User: The target is HsaB, the reductase subunit of a flavin-dependent monooxygenase from Rhodococcus jostii: MSEVTGDGAVAAEAIDPRRFRTVLGQFCTGVTIITTIDDGVPVGFACQSFAALSLEPPLVLFCPTKTSRSWAAIERSGIFCVNVLAEEQQSTCARFGSRDPDKFAGIDWTESPLGSPILTGSLAHIDCSLESVHDGGDHWVAFGRVSSLSEIREERPLLFYRGQYTGIEPDKTVPAPWRDDLEAFLTTSSEDTWL

The starting design is a 79-residue minibinder: GVEAFIFIDDNEITFYIEDGDNYAATYFDPDDGDISAESSFDDLTDEIIELAVAHFRNFFGDFNEDVAEELKALLEALQ

This is the structural model for those sequences.
């Protein structure tokens, strides 16, 4: 079933998009809502393609489709906030996927230092300016320069695995050995020590 | 067995119902509200259609019910 191409290489079979998505869905991710302000109007969308990129300079990335209107809003504004969703925010994620044009109805938010919506209840948020945009086929790869980082809420993350919302099972989490040692030490030592 | 998948992108949420090598797929664009569907089943059954619509509804909860009804009609047209 192989075919020789013009350079003598055996042509690879075309990748079935469904199979591609199914295999990639085995990689558990968090869920983010990426937000911006476009001409005074809040804009946001759900995003799984978020990743940390660099410490120096401090960069993150996400990969919007080239036809996304929400991406066009970020491109115009030059700013965005990455809202890392907590487990209780499944309905927030669903709202941003709704056909309702008022995506922010019923969602409390405040303005970040750069001007992007910070969604109340988020596990954490990352306030960014748009650094650069790179070609990624049918998507862009957008780099964000991190301007500020939130405090972290003590909540479980909203996770996405095999097309299902899920979370961390508290009784089945395997803690890192360092974390267990630290927690045991803090429990038996005076409070307020940072070791 | 029958499995359900969702893949989330910024302007495309894709829902799959899979049974062996066959699937019913739903493509929903939250930016413009467009929905489309496809099926690899030779005989797409009412049972698979009901699972696909239920899968969509479970993800959105109370949102997009009008879209869920559109999805049902799209899948019925593929039968």
């Amino acid at each position: 079933m192989s075919e020789v191409t013009g350079d003598g290489a055996v042509a690879a079979e075309a990748i079935d998009p469904r199979r591609f998505r199914t295999v990639l869905g085995q990689f558990c991710t968090g869920v983010t809502i990426i937000t911006t302000i476009d001409d005074g109007v809040p804009v946001g969308f759900a995003c799984q393609s978020f990743a940390a990129l660099s410490l120096e300079p401090p960069l993150v990335l996400f990969c919007p489709t080239k036809t996304s209107r929400s991406w066009a809003a970020i491109e115009r504004s030059g700013i965005f906030c990455v809202n890392v969703l907590a487990e209780e925010q499944q309905s927030t994620c669903a709202r941003f996927g709704s056909r309702d044009p008022d995506k922010f109805a019923g969602i409390d938010w405040t303005e970040s230092p750069l001007g992007s919506p910070i969604l109340t209840g988020s596990l954490a948020h990352i306030d960014c300016s748009l650094e650069s945009v790179h070609d990624g086929g049918d998507h862009w790869v957008a780099f964000g320069r991190v301007s500020s980082l939130s405090e972290i809420r003590e909540e479980r993350p909203l996770l996405f695995y095999r097309g299902q919302y899920t979370g961390i099972e508290p009784d089945k989490t395997v803690p890192a050995p360092w974390r267990d040692d630290l927690e045991a030490f803090l429990t038996t030592s005076s409070e307020d020590t940072w070791l | 067995g029958v499995e359900a998948f969702i893949f989330i992108d910024d302007n495309e949420i894709t829902f799959y119902i899979e049974d062996g090598d066959n699937y019913a797929a739903t493509y929903f664009d939250p930016d413009d509200g467009d929905i489309s569907a496809e099926s690899s089943f030779d005989d797409l059954t009412d049972e698979i259609i009901e699972l696909a619509v239920a899968h969509f509804r479970n993800f959105f909860g109370d949102f997009n019910e009008d879209v869920a009804e559109e999805l049902k009609a799209l899948l019925e047209a593929l039968q």

Where does it sit on the target?

Expert: Everything said here about structure and binding comes from computed predictions, not measurements. The binder's first strand lies along target F160 and G163, and its sheet faces a target helix carrying R18 and R21. Binder loops reach the target stretch from T65 to S70, while the binder's helices and their connecting loop meet target A94 to R99.

User: Binder Y16, in strand 2, rests against target R18 and R21 and hydrogen-bonds to R21. What is the expected outcome of Y16E?

Expert: Probably diminished binding. The glutamate forms salt bridges with both arginines, but binder F5 and I6 lose contacts with target T22, R162 and G163. The flat ring may seat the sheet in a way that charge alone cannot.

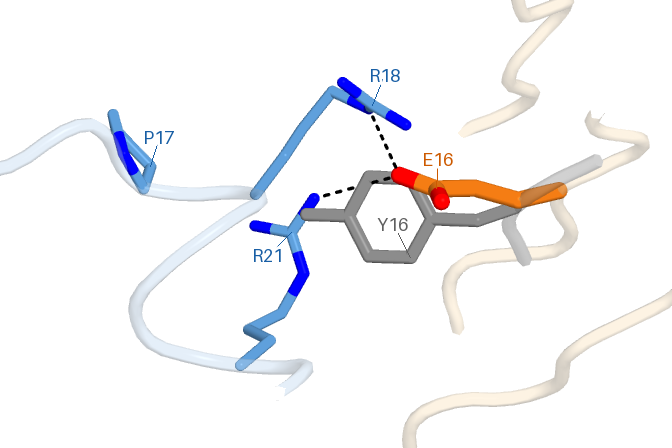
Y16E beside target R18 and R21, with the old side chain gray, the new one orange and target residues blue. Here and below, any dashes link polar atoms that lie close in one sampled model; the text follows the consensus of the predictions, so the two can differ.

User: Binder F7, in strand 1, touches target R21, and binder loop residue N64 touches target S98 and hydrogen-bonds to the G97 and R99 backbone. Does F7W/N64Q retain, exceed or fall short of the starting design's binding?

Expert: It is predicted to fall short. This candidate cannot be placed reliably on the target, so there are no contacts to explain the loss or implicate either mutation.

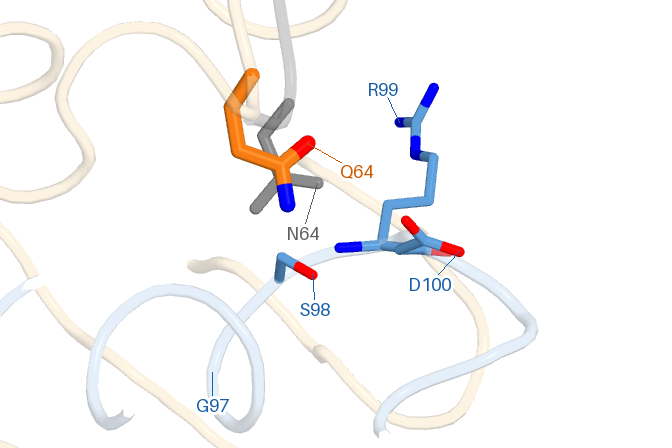
N64Q near target G97, S98 and R99.

User: Binder I6, in strand 1, lies against target F160 and G163. If I6L were made, would binding suffer?

Expert: No, predicted binding would hold steady. Leucine keeps G163 but leaves F160, and binder D32 gains a salt bridge with target R69, perhaps compensating. The starting sequence remains the working design.

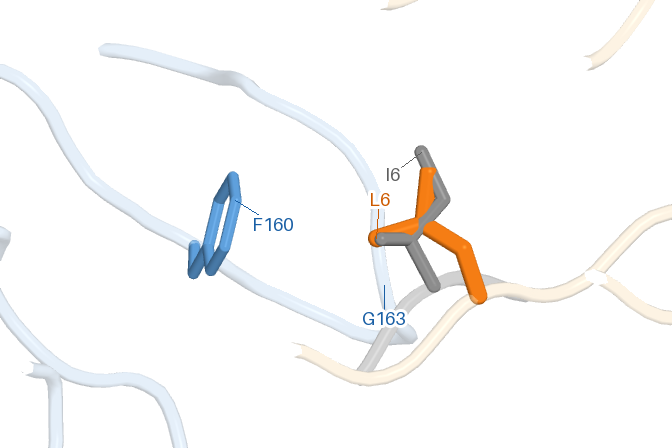
I6L beside target F160 and G163.

User: Binder loop residue P30 touches target G97, and its backbone hydrogen-bonds to K103. With binder F7 still against target R21, tell me plainly whether F7W/P30S helps or harms.

Expert: It helps slightly in the prediction and becomes the working design. Serine keeps proline's contacts, while tryptophan reaches target L24 as well as R21. The larger ring plausibly buries more nonpolar surface, though this candidate cannot separate the two mutations.

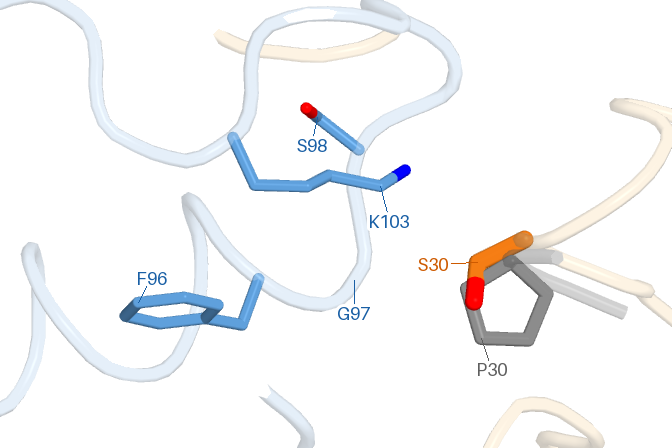
P30S beside target G97 and K103.

User: Binder I8, in strand 1, touches target F160, and binder N64 still bonds to the target's G97 and R99 backbone. What should I expect from I8L/N64Q?

Expert: Predicted binding is about unchanged, so the pair is not kept. Leucine adds contact with target Q48, while glutamine touches S98 without the backbone bonds. The gain and loss may cancel.

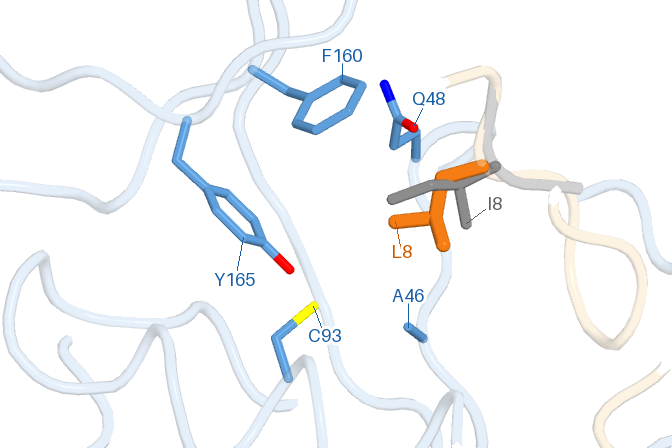
I8L near target Q48, F160 and Y165.

User: Binder I6 and I8 both touch target F160, and I6 also meets G163. How does I6T/I8L compare with the working design?

Expert: It exceeds it in predicted binding, and both mutations carry forward. Both residues still touch F160, and the backbone of T6 now hydrogen-bonds to that of target G163. Threonine suits strands and may help this one align with the target, but the credit belongs to the pair.

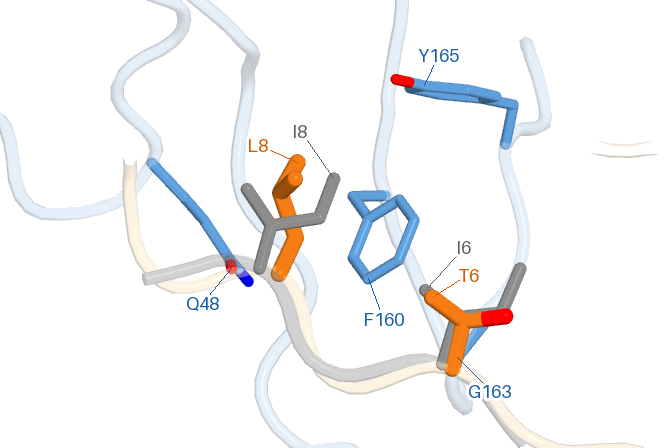
I6T/I8L beside target F160, G163 and Y165.

User: Between the binder's helices, F63 lies against target A94, R95 and S98, next to N64 with its bonds to G97 and R99. Would binding suffer with F63L/N64D?

Expert: No, it is expected to hold steady, and the working design stays. Leucine touches the same target residues, and aspartate keeps S98 and the R99 backbone bond. An aromatic ring seems dispensable at position 63.

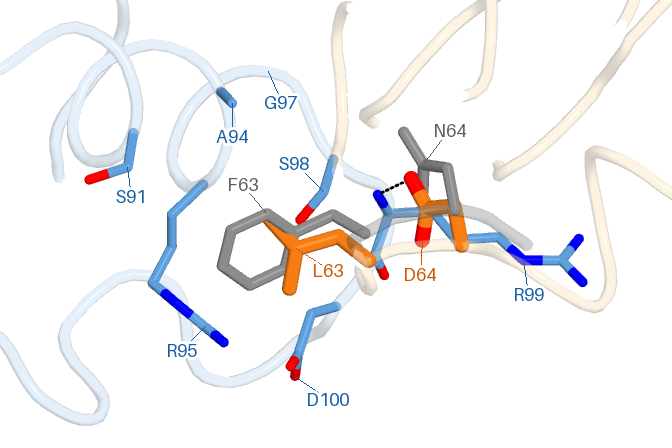
F63L/N64D near target A94, R95, S98 and R99.

User: Binder W7 contacts target R21 and L24, while T14, in strand 2, only grazes R21. Does W7D/T14E help or harm?

Expert: Neither, really, by the prediction, so it is set aside. Both acids form salt bridges with R21, which may make up for losing the ring's contact with L24.

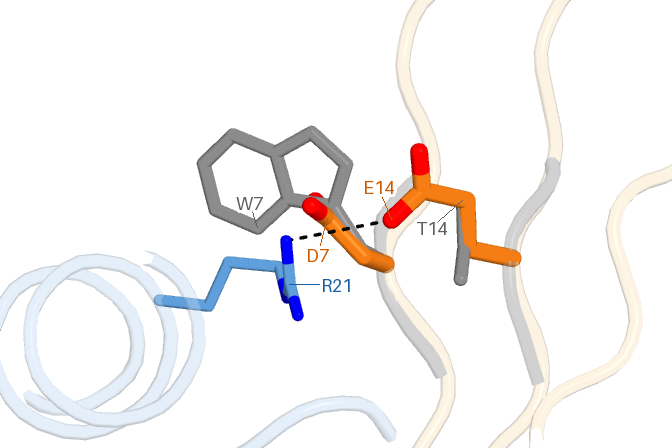
W7D/T14E beside target R21, with the old binder laid onto the new pose.

User: What is the expected outcome of F63D, replacing the binder ring that lies against target A94, R95 and S98?

Expert: Probably slightly improved binding, and it joins the working design. Aspartate gives up A94, keeps S98 and forms a salt bridge with R95. Pairing with that arginine's charge seems a little more useful than covering it with a nonpolar group.

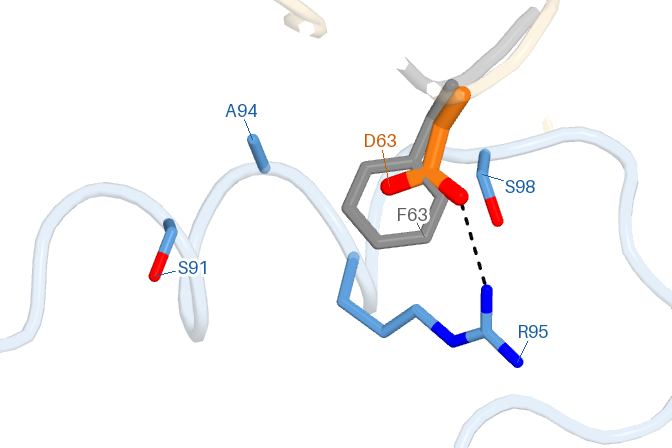
F63D beside target A94, R95 and S98.

User: Binder loop residue D10 touches target F45 and hydrogen-bonds to S68 and the T65 backbone. Does D10H retain, exceed or fall short of the working design's binding?

Expert: It is predicted to retain it, and is not adopted. Histidine keeps F45 and the S68 bond, and trades the T65 bond for contact with target P64, apparently an even exchange.

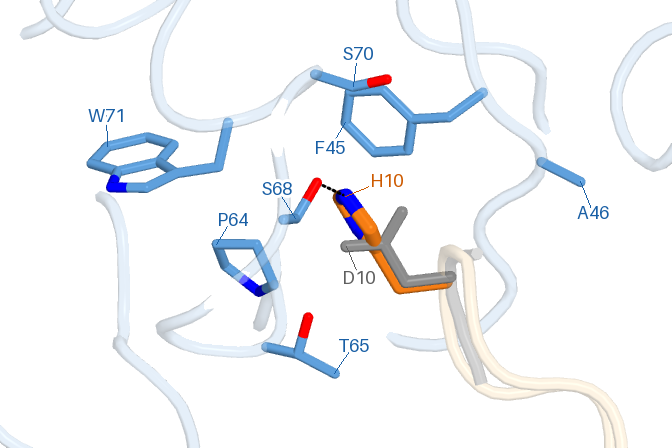
D10H among target F45, P64, T65 and S68.

User: In the same binder loop, N11 hydrogen-bonds to target T65 and touches S68. Binder N64 now meets target S98 and the R99 backbone. If N11P/N64Q were made, would binding suffer?

Expert: No, modelled binding would stay level, leaving the working design as it is. Proline keeps S68 but cannot make the side-chain bond to T65, while glutamine preserves the contacts at position 64. That T65 bond may contribute little.

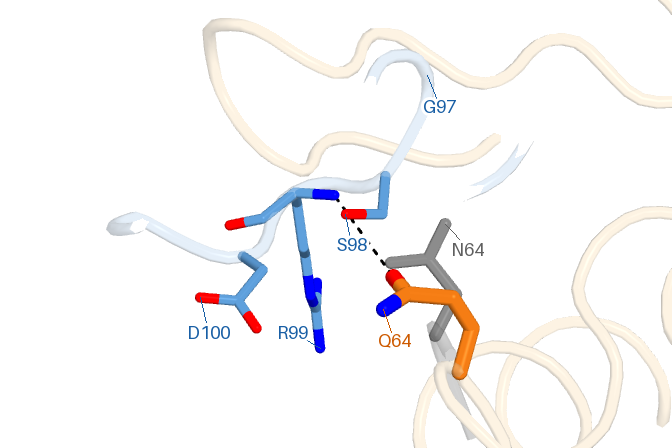
N64Q beside target S98 and R99.

User: Binder D63 pairs with target R95 and touches S98. Tell me plainly whether D63A helps or harms.

Expert: It harms predicted binding. Alanine loses the salt bridge and only brushes S98. It offers neither aspartate's charge nor the bulk of phenylalanine or leucine, which likely explains the drop.

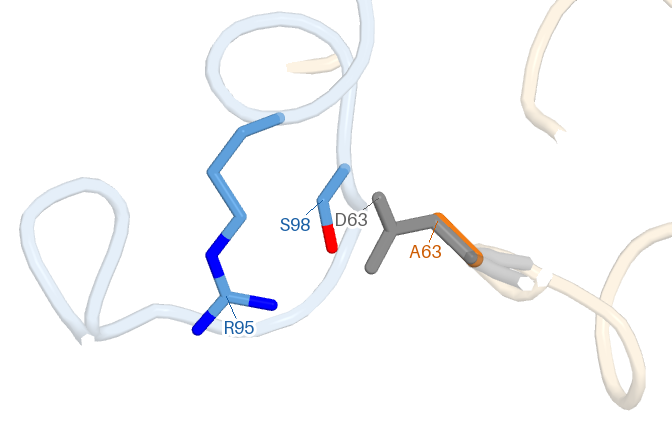
D63A near target R95 and S98.

User: Binder W7 now lies against target F20, R21 and L24. What should I expect from W7F?

Expert: Greatly diminished binding, according to the prediction. Phenylalanine reaches only R21. This mutation isolates position 7 and suggests that tryptophan's reach to the nonpolar F20 and L24 matters. Unlike W7D/T14E, it brings no salt bridges in exchange.

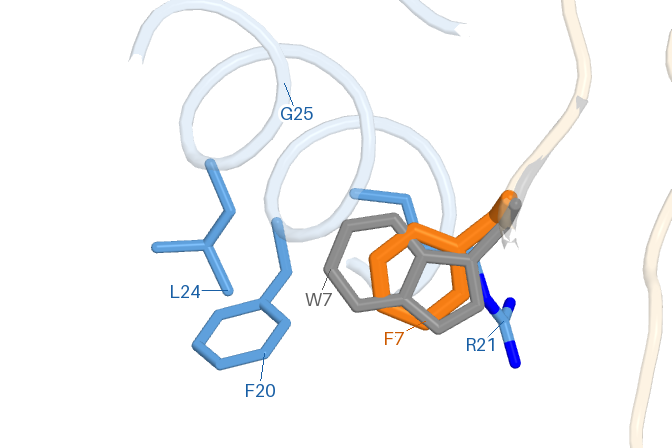
W7F beside target F20, R21 and L24.

User: Binder N64 touches target S98 and bonds to the R99 backbone. Where does N64F stand against the working design?

Expert: Its predicted binding falls far short. The ring touches S98 but cannot make the hydrogen bond, and salt bridges from binder E18, D63 and D66 to target R18, R95 and R99 disappear. Its bulk may shift the whole binder.

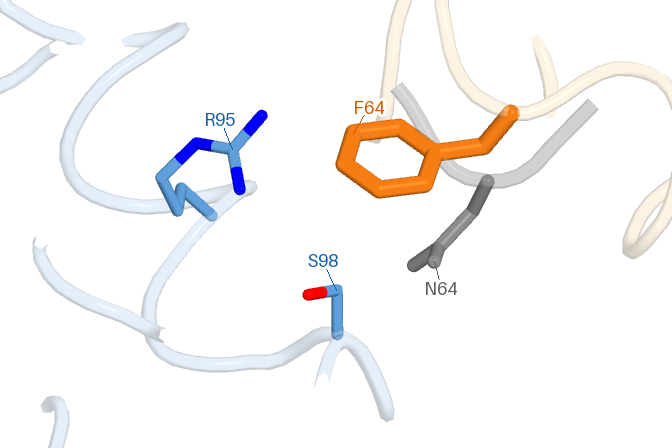
N64F near target R95 and S98, with the old binder laid onto the new pose.

User: Would binding suffer with N64A, at that same contact with target S98 and R99?

Expert: Yes, it is predicted to suffer. Alanine makes no lasting target contact, and binder D66 loses its salt bridge with R99. Since a small replacement also loses ground, this position probably needs a polar group that reaches the target loop.

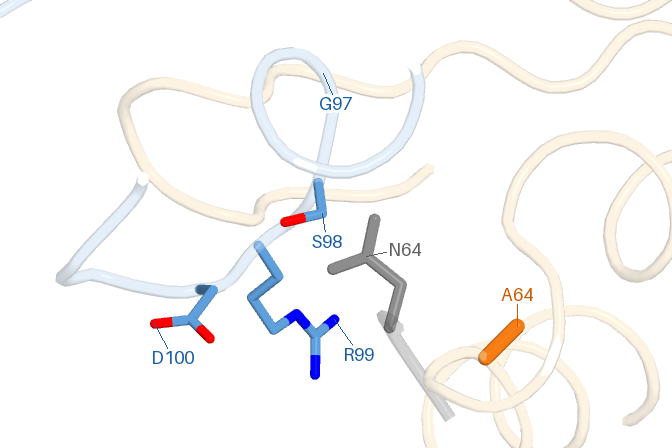
N64A near target G97, S98 and R99.

User: Binder F28, in strand 3, rests against target S98 and R99. Does F28Y help or harm?

Expert: It harms computed binding. Tyrosine hydrogen-bonds to the target's G97 and R99 backbone in place of that packing, while binder A4 loses its backbone bond to target Q164 and binder D10 changes partners. Accommodating the hydroxyl may cost more elsewhere than it gains locally.

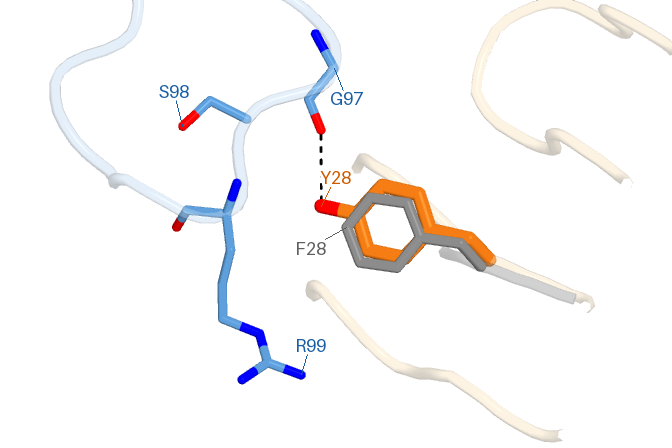
F28Y beside target G97, S98 and R99.

User: Binder loop residue D32 only skims target R69, and binder N64 still meets target S98 and R99. What is the expected outcome of D32T/N64Q?

Expert: Probably unchanged binding, so neither is kept. Threonine remains at the fringe of R69, and glutamine keeps the R99 backbone bond while touching S98 and R99. Little changes at the interface, which likely explains the tie.

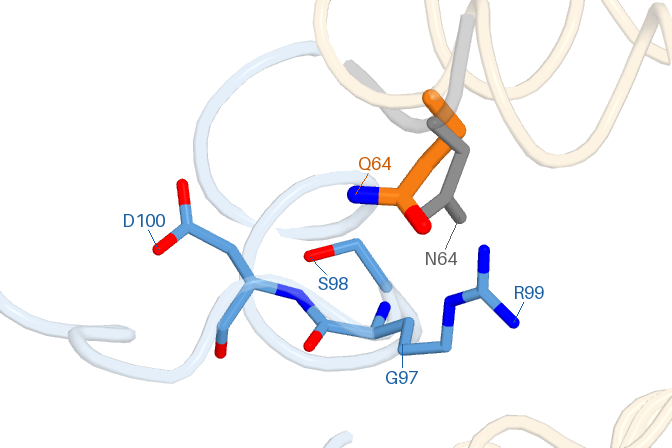
N64Q alongside target G97 through D100.

User: Which design comes out best overall?

Expert: The one carrying I6T/F7W/I8L/P30S/F63D. It is predicted to bind far better than the start, with moderate confidence in the modelled interface.

Its sequence is: GVEAFTWLDDNEITFYIEDGDNYAATYFDSDDGDISAESSFDDLTDEIIELAVAHFRNFFGDDNEDVAEELKALLEALQ

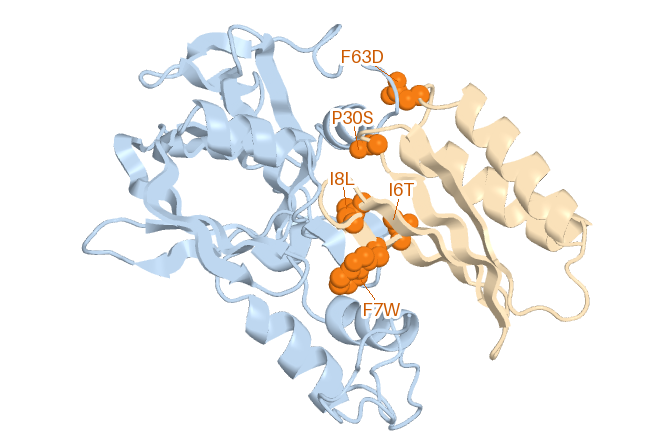
The final complex, with the target pale blue, the binder pale orange and side chains that differ from the start as orange spheres.

User: What does this target want from a binder?

Expert: The predictions favor a first strand that bonds through its backbone to target G163 and Q164, with binder T6 and L8, favored as a pair, against target F160. At binder position 7 they favor tryptophan, spanning target F20, R21 and L24, although acids at both 7 and 14 do about as well. Binder Y16 against target R18 and R21, and binder F28 against target S98 and R99, are worth keeping.

Around the binder's second helix, they favor an acid at 63 for target R95 and a polar residue at 64, with binder D66 and E70 pairing with target R99. Asparagine suits 64, and glutamine or aspartate is tolerated in paired mutations, apart from the unexplained loss with F7W/N64Q. Binder positions 10, 11 and 32 appear more forgiving.

The changes to avoid are phenylalanine at 7, glutamate at 16, tyrosine at 28, alanine at 63, and alanine or phenylalanine at 64. On this arginine-rich surface, a new salt bridge or hydrogen bond seems most likely to improve predicted binding when the surrounding packing survives.